# An antibody Fv against an Oenococcus DUF2187 protein

The starting design is an antibody Fv that rests both of its chains on a DUF2187 domain-containing protein from Oenococcus.

Target sequence: MPLKPNELAEQNSRFRVGDVLLAEPYGGLQHPITGQVERIYEHSLLIEITDNQKDDQITVTEMNHRAVVPMDSVEIIKRGPKPKKTETDDDA

Starting design: VH: QVQLQESGPGLVKPSETLSLTCTVSGGSISGYDWSWVRQPPGKGLEWIGYIDDEGETNYNPSLKSRLTISVDMSKSQFSLTLSSATAADTAVYYCARFDFVKEALGLAYWGQGTLVTVSS VL: DIVMTQSPLSLPVTPGEPASISCRSSQSVVSSKNFIYLAWYLQKPGQSPQLLIYLASLQVSGVPDRFSGSGSGTDFTLKISRVEAEDVGVYYCMQNLQLPLTFGQGTRLEIK

The two are predicted to dock like this:
């Protein structure tokens, strides 16, 4: 449930690929979006947008369903799967 | 399309264990949290608890001492037991999926509900 | 526990007229990142609840535009711009900022 992942994020500040986030609207977006982490940068995240309001649909299409969002503007609402140490790291 | 269906005995004697199963079809258990919610006849909704796709549970403190939620990934089922049943446990019991990834943040898919009556 | 209090508890409405339902929380349901963890559900007669609004104001896909949510902090409103016969049922607000998830006591909307 939502509160528990937020408290885990306070104890563990690292993001991982597959995390599902809420992100504040920015640029041409008018509403919050939901996205899934594809890549982790030093201070930002590349996410695939997985939920958006219909009046943002043109903008999301123009963004190719991808956004680079600041780490301090997001909340983790579902943790991604834990990485397997025997596989190659893949930022896909 | 995902569908949820509650099953279990509709009548439970006082002091015995209330036991229900939710069967999930048309979708994966992974990626979601799975909740139980109940509604006494003519009254409002009460969240009971959830189990996530890793098996971690969170229970309403009001029920925690009597409550167990579990998941069987091989059968695509999750289950509820509530021990020491009383008349106050008489309710329609719903299972529901909590969505994060697409289209909503909330209890987006619900079973049809099953009435459980606790009576001698 | 965050207590959710709805008003009115009963709301008779003439078809075509607007309706407004209030929900108040005993403490803020807004996160430190300003996300508002407030949802609205409709339970039509004889049916399971259905999610209408999440994050206070975002519509679930397929929900008619006549439904809108607003508010922040502890005060929230669901509005129906023009009530239709299919809108009858009991409306619940729910917070999901913290566990346990808690619902308001419900507002019964009826056609008069």
């Amino acid at each position: 449930m939502p509160l528990k992942p937020n408290e885990l994020a306070e104890q563990n500040s690292r993001f991982r690929v597959g995390d599902v986030l809420l992100a504040e609207p920015y640029g041409g977006l008018q509403h919050p979006i939901t996205g899934q982490v594809e890549r982790i940068y030093e201070h930002s995240l590349l996410i695939e947008i997985t939920d958006n309001q219909k009046d943002d649909q043109i903008t999301v299409t123009e963004m190719n369903h991808r956004a680079v969002v600041p780490m301090d503007s997001v909340e983790i609402i579902k943790r991604g799967p834990k990485p397997k140490k025997t596989e190659t790291d893949d930022d896909a | 399309q995902v569908q949820l269906q509650e099953s279990g005995p509709g009548l439970v004697k006082p002091s015995e264990t209330l036991s229900l199963t939710c069967t999930v079809s048309g979708g994966s258990i992974s990626g979601y949290d799975w909740s139980w919610v109940r509604q006494p006849p003519g009254k409002g909704l009460e969240w009971i608890g959830y189990i996530d796709d890793e098996g971690e549970t969170n229970y309403n403190p009001s029920l925690k001492s009597r409550l167990t939620i579990s998941v069987d990934m091989s059968k695509s089922q999750f289950s509820l037991t509530l021990s020491s049943a009383t008349a106050a446990d008489t309710a329609v019991y719903y299972c529901a999926r909590f969505d994060f990834v697409k289209e909503a943040l909330g209890l987006a898919y619900w079973g049809q509900g099953t009435l459980v009556t606790v009576s001698s | 526990d965050i207590v959710m209090t709805q008003s009115p508890l009963s709301l008779p409405v003439t078809p075509g007229e607007p309706a407004s339902i209030s929900c108040r929380s005993s403490q803020s349901v807004v996160s430190s990142k300003n996300f508002i963890y407030l949802a609205w559900y409709l339970q039509k007669p004889g049916q399971s609840p259905q999610l209408l609004i999440y994050l206070a104001s975002l519509q679930v896909s397929g929900v008619p535009d006549r439904f809108s949510g607003s508010g922040s902090g502890t005060d929230f409103t669901l509005k129906i711009s023009r009530v239709e016969a299919e809108d009858v049922g009991v409306y619940y607000c729910m917070q999901n900022l913290q566990l346990p998830l808690t619902f308001g006591q419900g507002t019964r909307l009826e056609i008069k």

Numbering is sequential along each chain. Binder residues carry a VH or VL label, and all others belong to the target.

VL CDR1 covers the target's L22 and E75, while the region around VL CDR2 meets D51 and Q53. VH CDR3 lies against V20, T50 and I77, and VH D33 and VH D53 form salt bridges with K78.

Nothing here is measured in a lab: both the structures and the effect of each change are computed predictions. Each variant is compared with the parent sequence, the best design up to that point.

## The VH loops near K78 and T50

The first substitution is VH G31N, at a glycine that only grazes K78. It is predicted to be beneficial and joins the parent sequence. The asparagine makes the same faint contact, so the contacts do not explain the gain.

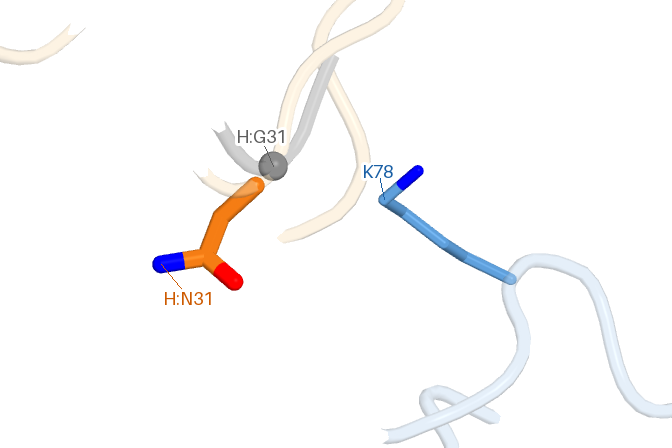
VH G31N beside target K78, with the old residue in gray, the new in orange and the target in blue. These views use one predicted model apiece and draw its polar contacts as dashes; the text follows the consensus of the predictions, so the two can differ.

VH V101G removes a side chain that lies against V20 and T50, at a position whose backbone hydrogen-bonds to T50. This variant is predicted to bind more tightly and is carried forward. The hydrogen bond survives, although the valine's packing goes and VH L105 leaves I77. Glycine may let the loop settle more comfortably around that bond.

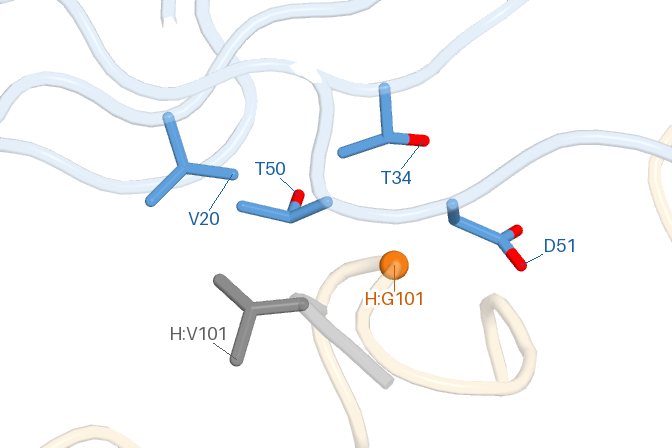
VH V101G with target V20, T34, T50 and D51.

Next, VH F98L, VH F100L and VH E103R arrive together. In the parent sequence, VH F98 now has no stable contact, VH F100 presses on I77 and K78, and VH E103 brushes D51. The combination is predicted to be deleterious and is dropped. VH L100 only skims I77, while the other two positions change little. Lost aromatic packing in this pose is a plausible cause, but it is not isolated.

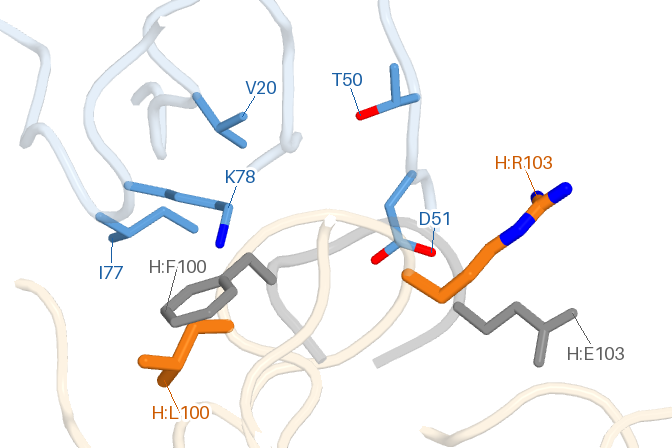
VH F100L and VH E103R with target V20, T50, D51, I77 and K78.

VH E103R alone reverses the charge that brushes D51. The predicted effect is neutral, so the parent sequence stands. Arginine still only grazes D51, and VL L101 gains contact with M1. The previous loss therefore probably involves the phenylalanine substitutions.

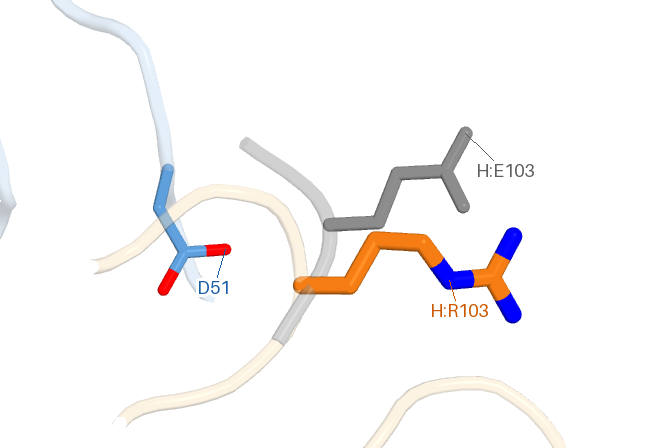
VH E103R beside target D51.

## VL CDR1 and VH CDR2

VL S31R replaces a serine that hydrogen-bonds to E75. The variant is predicted to bind more weakly and is set aside. Arginine forms a salt bridge with E75, and its loop neighbors reach E24 and P32, but VL K33 loses its hold on V74 and E75. Accommodating the long side chain may cost more than the charge pair returns.

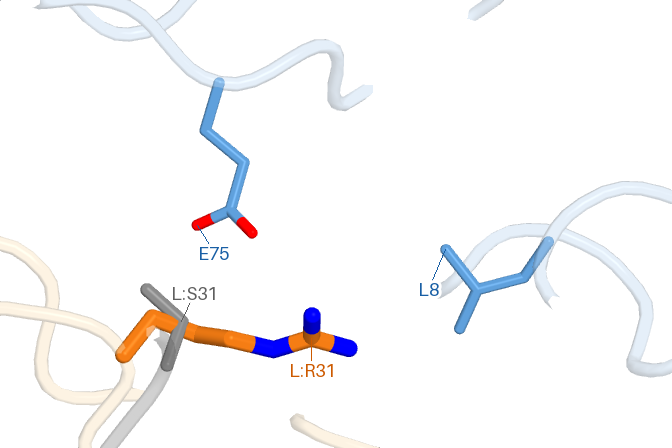
VL S31R with target L8 and E75.

Another variant combines VH D52Y and VH E54G, at positions with no lasting contact, with VL S31N at the serine bonded to E75. It is predicted to be strongly deleterious. Yet VL N31 keeps the hydrogen bond, VH Y52 and VH D33 engage K4, and VH L105 returns to I77. These contacts do not account for the loss.

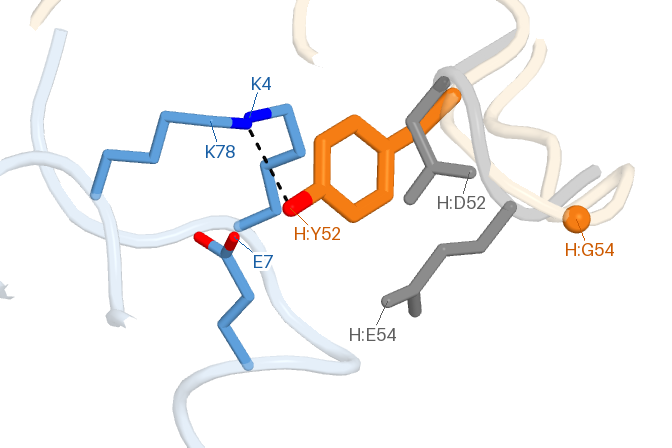
VH D52Y and VH E54G with target K4, E7 and K78.

VH E56R flips the charge of a residue with no regular partner on the target. It is predicted to be neutral and is not kept. VL L101 picks up M1, but the arginine finds no partner either, which probably explains the indifference.

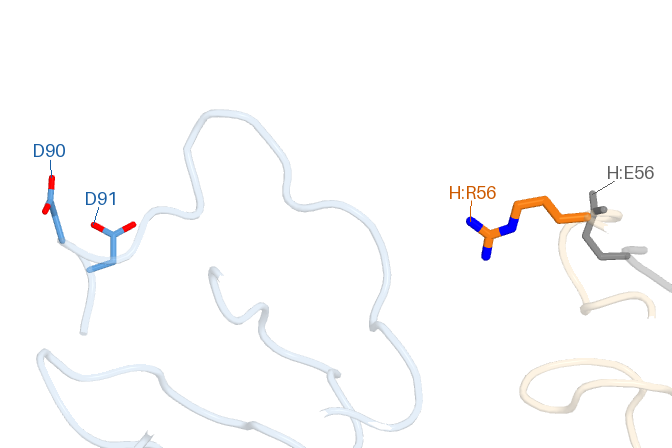
VH E56R with target D90 and D91.

## Around L22, E75 and Q53

VH D53P, VL Y37I and VL Y54A come as a set. VH D53 pairs with K78, VL Y37 lies on L22 and hydrogen-bonds to E75, and VL Y54 hydrogen-bonds to D51 and Q53. Predicted binding is far weaker, and no reliable pose emerges. None of the new side chains can supply those polar bonds, though their shares of the damage cannot be separated.

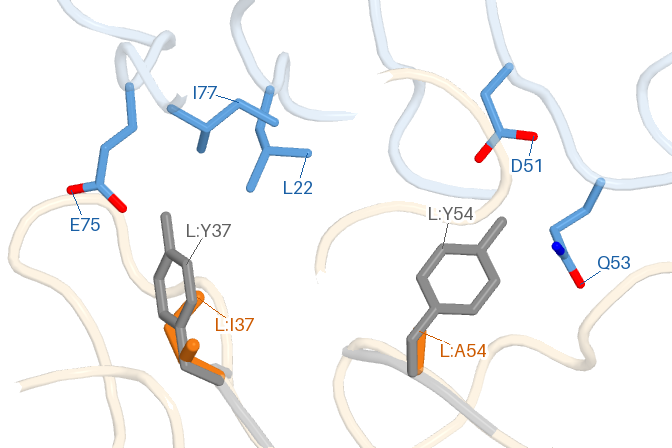
VL Y37I and VL Y54A laid onto the parent's pose, with target L22, D51, Q53, E75 and I77.

VL Y37G removes the same tyrosine from L22 and E75, alongside VH D52T and VH E56R at positions without steady contacts. This is predicted to be strongly deleterious. VL G37 merely grazes L3 and VH T52 grazes K78, while VH E103 gains a backbone bond to D51. Since VH E56R is neutral alone, the missing tyrosine is the leading suspect, although VH D52T may contribute.

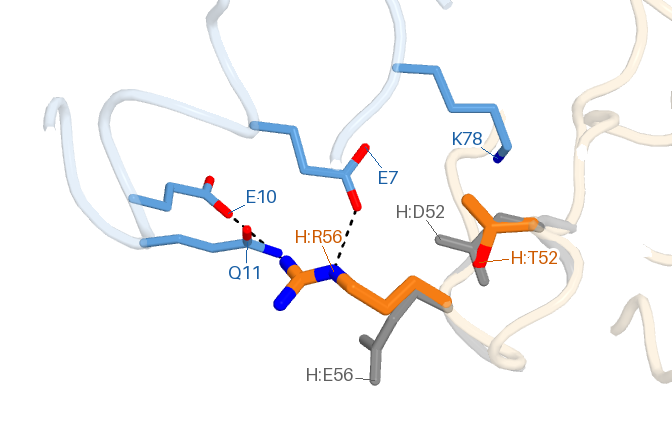
VH E56R and VH D52T with target E7, E10, Q11 and K78.

The next variant carries VH F100V, VL S31L and VL L58H. The phenylalanine covers I77 and K78, the serine bonds to E75, and the leucine rests on the target's H31, P32 and Q53. It is predicted to bind much more weakly and cannot be placed with confidence. Leucine's side chain cannot hydrogen-bond to E75 and valine offers less surface than phenylalanine, but any of the three substitutions could be responsible.

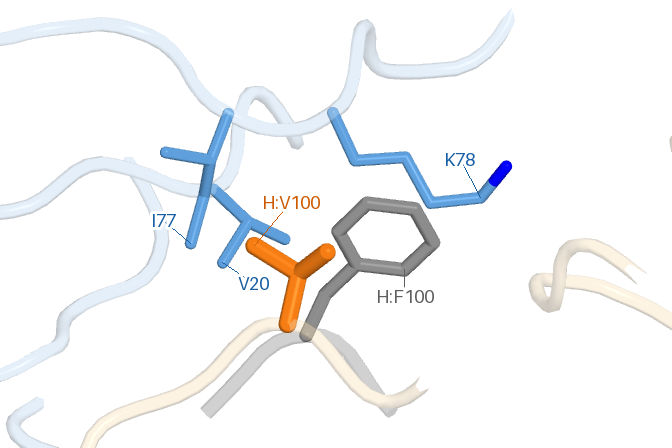
VH F100V laid onto the parent's pose, with target V20, I77 and K78.

VH Y50R, VH G101S and VL L58T change, respectively, a tyrosine now without steady contact, the glycine bonded to T50, and the leucine on the target's H31, P32 and Q53. Together they are predicted to be deleterious. VH S101 lacks the T50 bond, and VL T58 hydrogen-bonds to Q53 while VL Q59 loses its own bond there. VL Y37 also shifts its packing from E75 to P2 and I77. The lost backbone bonds may outweigh the new contacts.

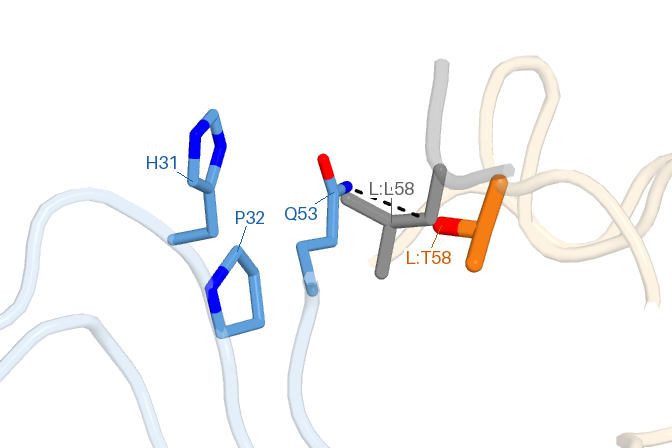
VL L58T with target H31, P32 and Q53.

## The VH CDR2 turn

VH G55E adds an acidic side chain where glycine makes no stable contact. Predicted binding is about the same, and the parent sequence stays. The glutamate does not reach the target and presumably faces solvent.

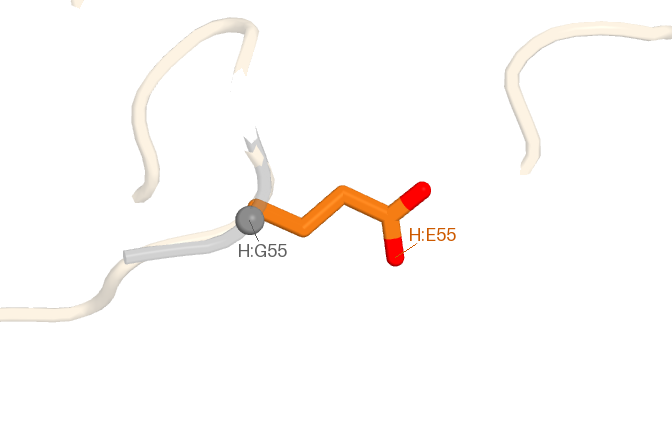
VH G55E, with no target residue close enough to draw.

Next door, VH E56Q removes the charge from another unpartnered residue. It is predicted to be neutral and is not adopted. Glutamine makes no steady contact, and the similar results for glutamate, arginine and glutamine suggest that charge matters little here.

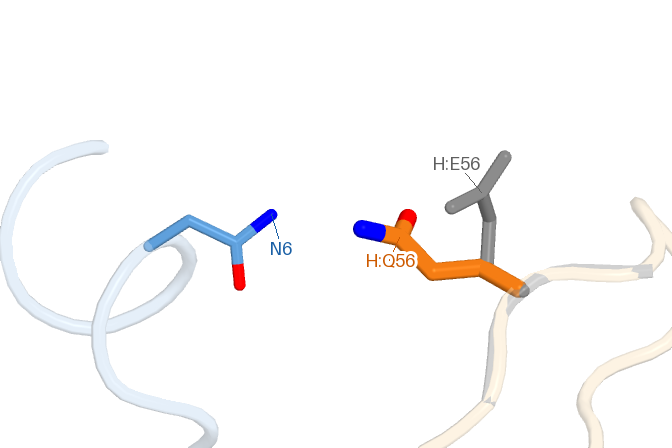
VH E56Q with target N6.

## The loops facing E75 and D51

VL S31N now appears alone, replacing the serine that hydrogen-bonds to E75. The prediction is much weaker binding. Asparagine keeps a bond to E75, but VL K33 no longer lies against that glutamate. As with arginine, a larger residue seems to disturb the loop's fit. This substitution could by itself explain the loss in the earlier trio containing it.

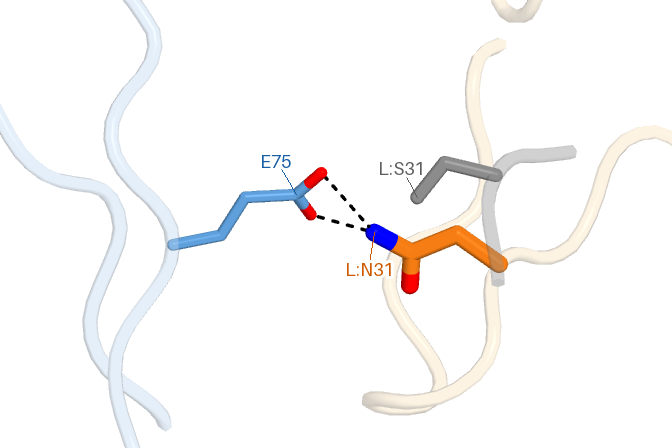
VL S31N beside target E75.

VH E103Y, VL Y54G and VL Q59H share one patch: the glutamate brushes D51, the tyrosine bonds to D51 and Q53, and the glutamine's backbone bonds to Q53. The set is predicted to be strongly deleterious. VH Y103 gains packing on D51 and N52 and a backbone bond to D51, but VL G54 loses contact and VL H59 only skims Q53. The new contacts apparently cannot replace the VL hydrogen bonds.

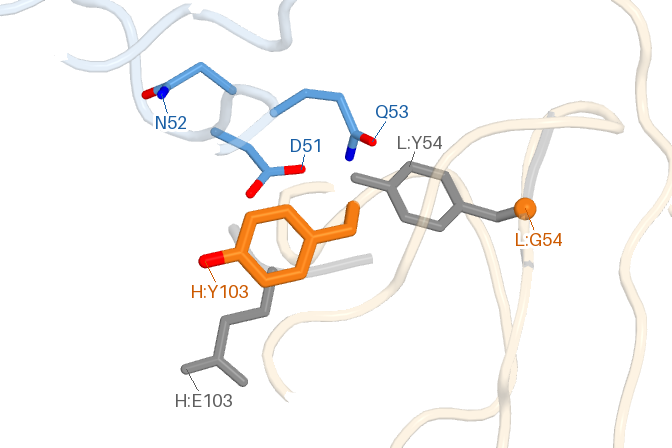
VH E103Y and VL Y54G with target D51, N52 and Q53.

VH F100L and VH E103R return with VL N96Y. Beforehand, the phenylalanine sits on I77 and K78, the glutamate grazes D51, and the asparagine has no steady contact. The variant is predicted to bind more tightly and becomes the parent sequence.

The pose shifts. VH L100 nestles against L3, K4, P5 and L8, VH F98 meets P5, and VH R103 forms a salt bridge with D51. VH D33 trades K78 for K4, while VH D53 loses K78, VL K33 loses its bond to V74, and VH K102 comes near the like-charged K78. VL Y96 itself only brushes P5. The earlier trio with these two VH substitutions has VH F98L instead of VL N96Y, so the benefit may depend on the retained phenylalanine, the new tyrosine or both.

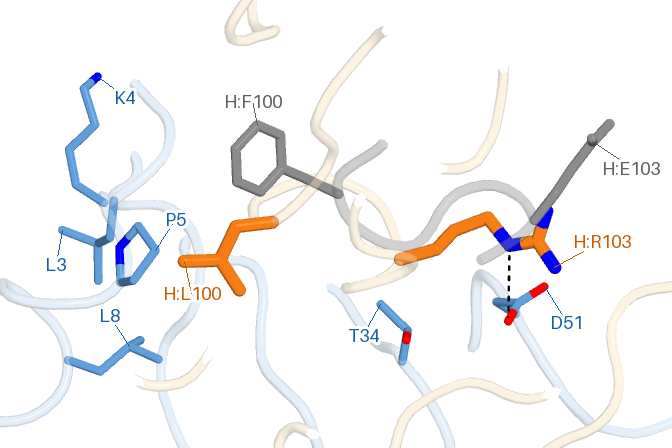
VH F100L and VH E103R with target L3, K4, P5, L8, T34 and D51.

VL F35K replaces a ring that spans L22, A23, E24, V74 and E75. It is predicted to be strongly deleterious, leaving no trustworthy pose. Despite the nearby acids, a flexible, charged lysine probably cannot stand in for a broad nonpolar face.

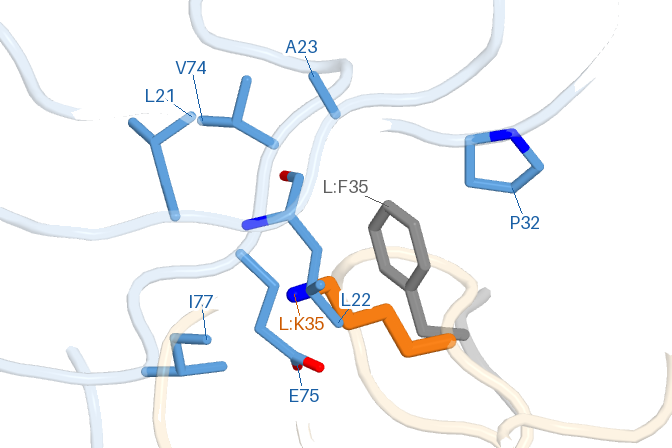
VL F35K laid onto the parent's pose, with target L21, L22, A23, P32, V74, E75 and I77.

## The whole interface

The best design carries VH G31N, VH F100L, VH V101G, VH E103R and VL N96Y. Its interface is confidently modelled, and it is predicted to be far better than the start.

Final design: VH: QVQLQESGPGLVKPSETLSLTCTVSGGSISNYDWSWVRQPPGKGLEWIGYIDDEGETNYNPSLKSRLTISVDMSKSQFSLTLSSATAADTAVYYCARFDLGKRALGLAYWGQGTLVTVSS VL: DIVMTQSPLSLPVTPGEPASISCRSSQSVVSSKNFIYLAWYLQKPGQSPQLLIYLASLQVSGVPDRFSGSGSGTDFTLKISRVEAEDVGVYYCMQYLQLPLTFGQGTRLEIK

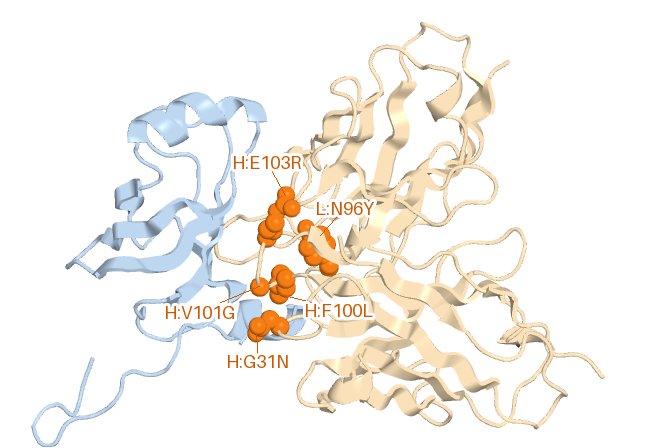
The final complex, with the target in pale blue, the binder in pale orange and side chains that differ from the start as orange spheres.

The predictions favor aromatic cover over the target's L22 and E75, edged with hydrogen bonds. Single substitutions support phenylalanine at VL 35 and a small serine at VL 31. Combined substitutions suggest, less directly, keeping VL Y37 on E75, VL Y54 on D51, and VL L58 and the VL Q59 backbone on Q53.

In VH, they favor asparagine at 31 and glycine at 101. In the final pose, nonpolar VH F98 and VH L100 meet the target's N-terminal segment, acidic VH D33 and VH D52 pair with K4, and VH R103 pairs with D51. VH L100 and VH R103 show a benefit only as a set with VL Y96, and the single substitutions at VH 55 and VH 56 make little difference.

The predictions argue against enlarging VL 31, stripping the VL aromatic rings, or giving up a close fit simply to put a positive charge near E75.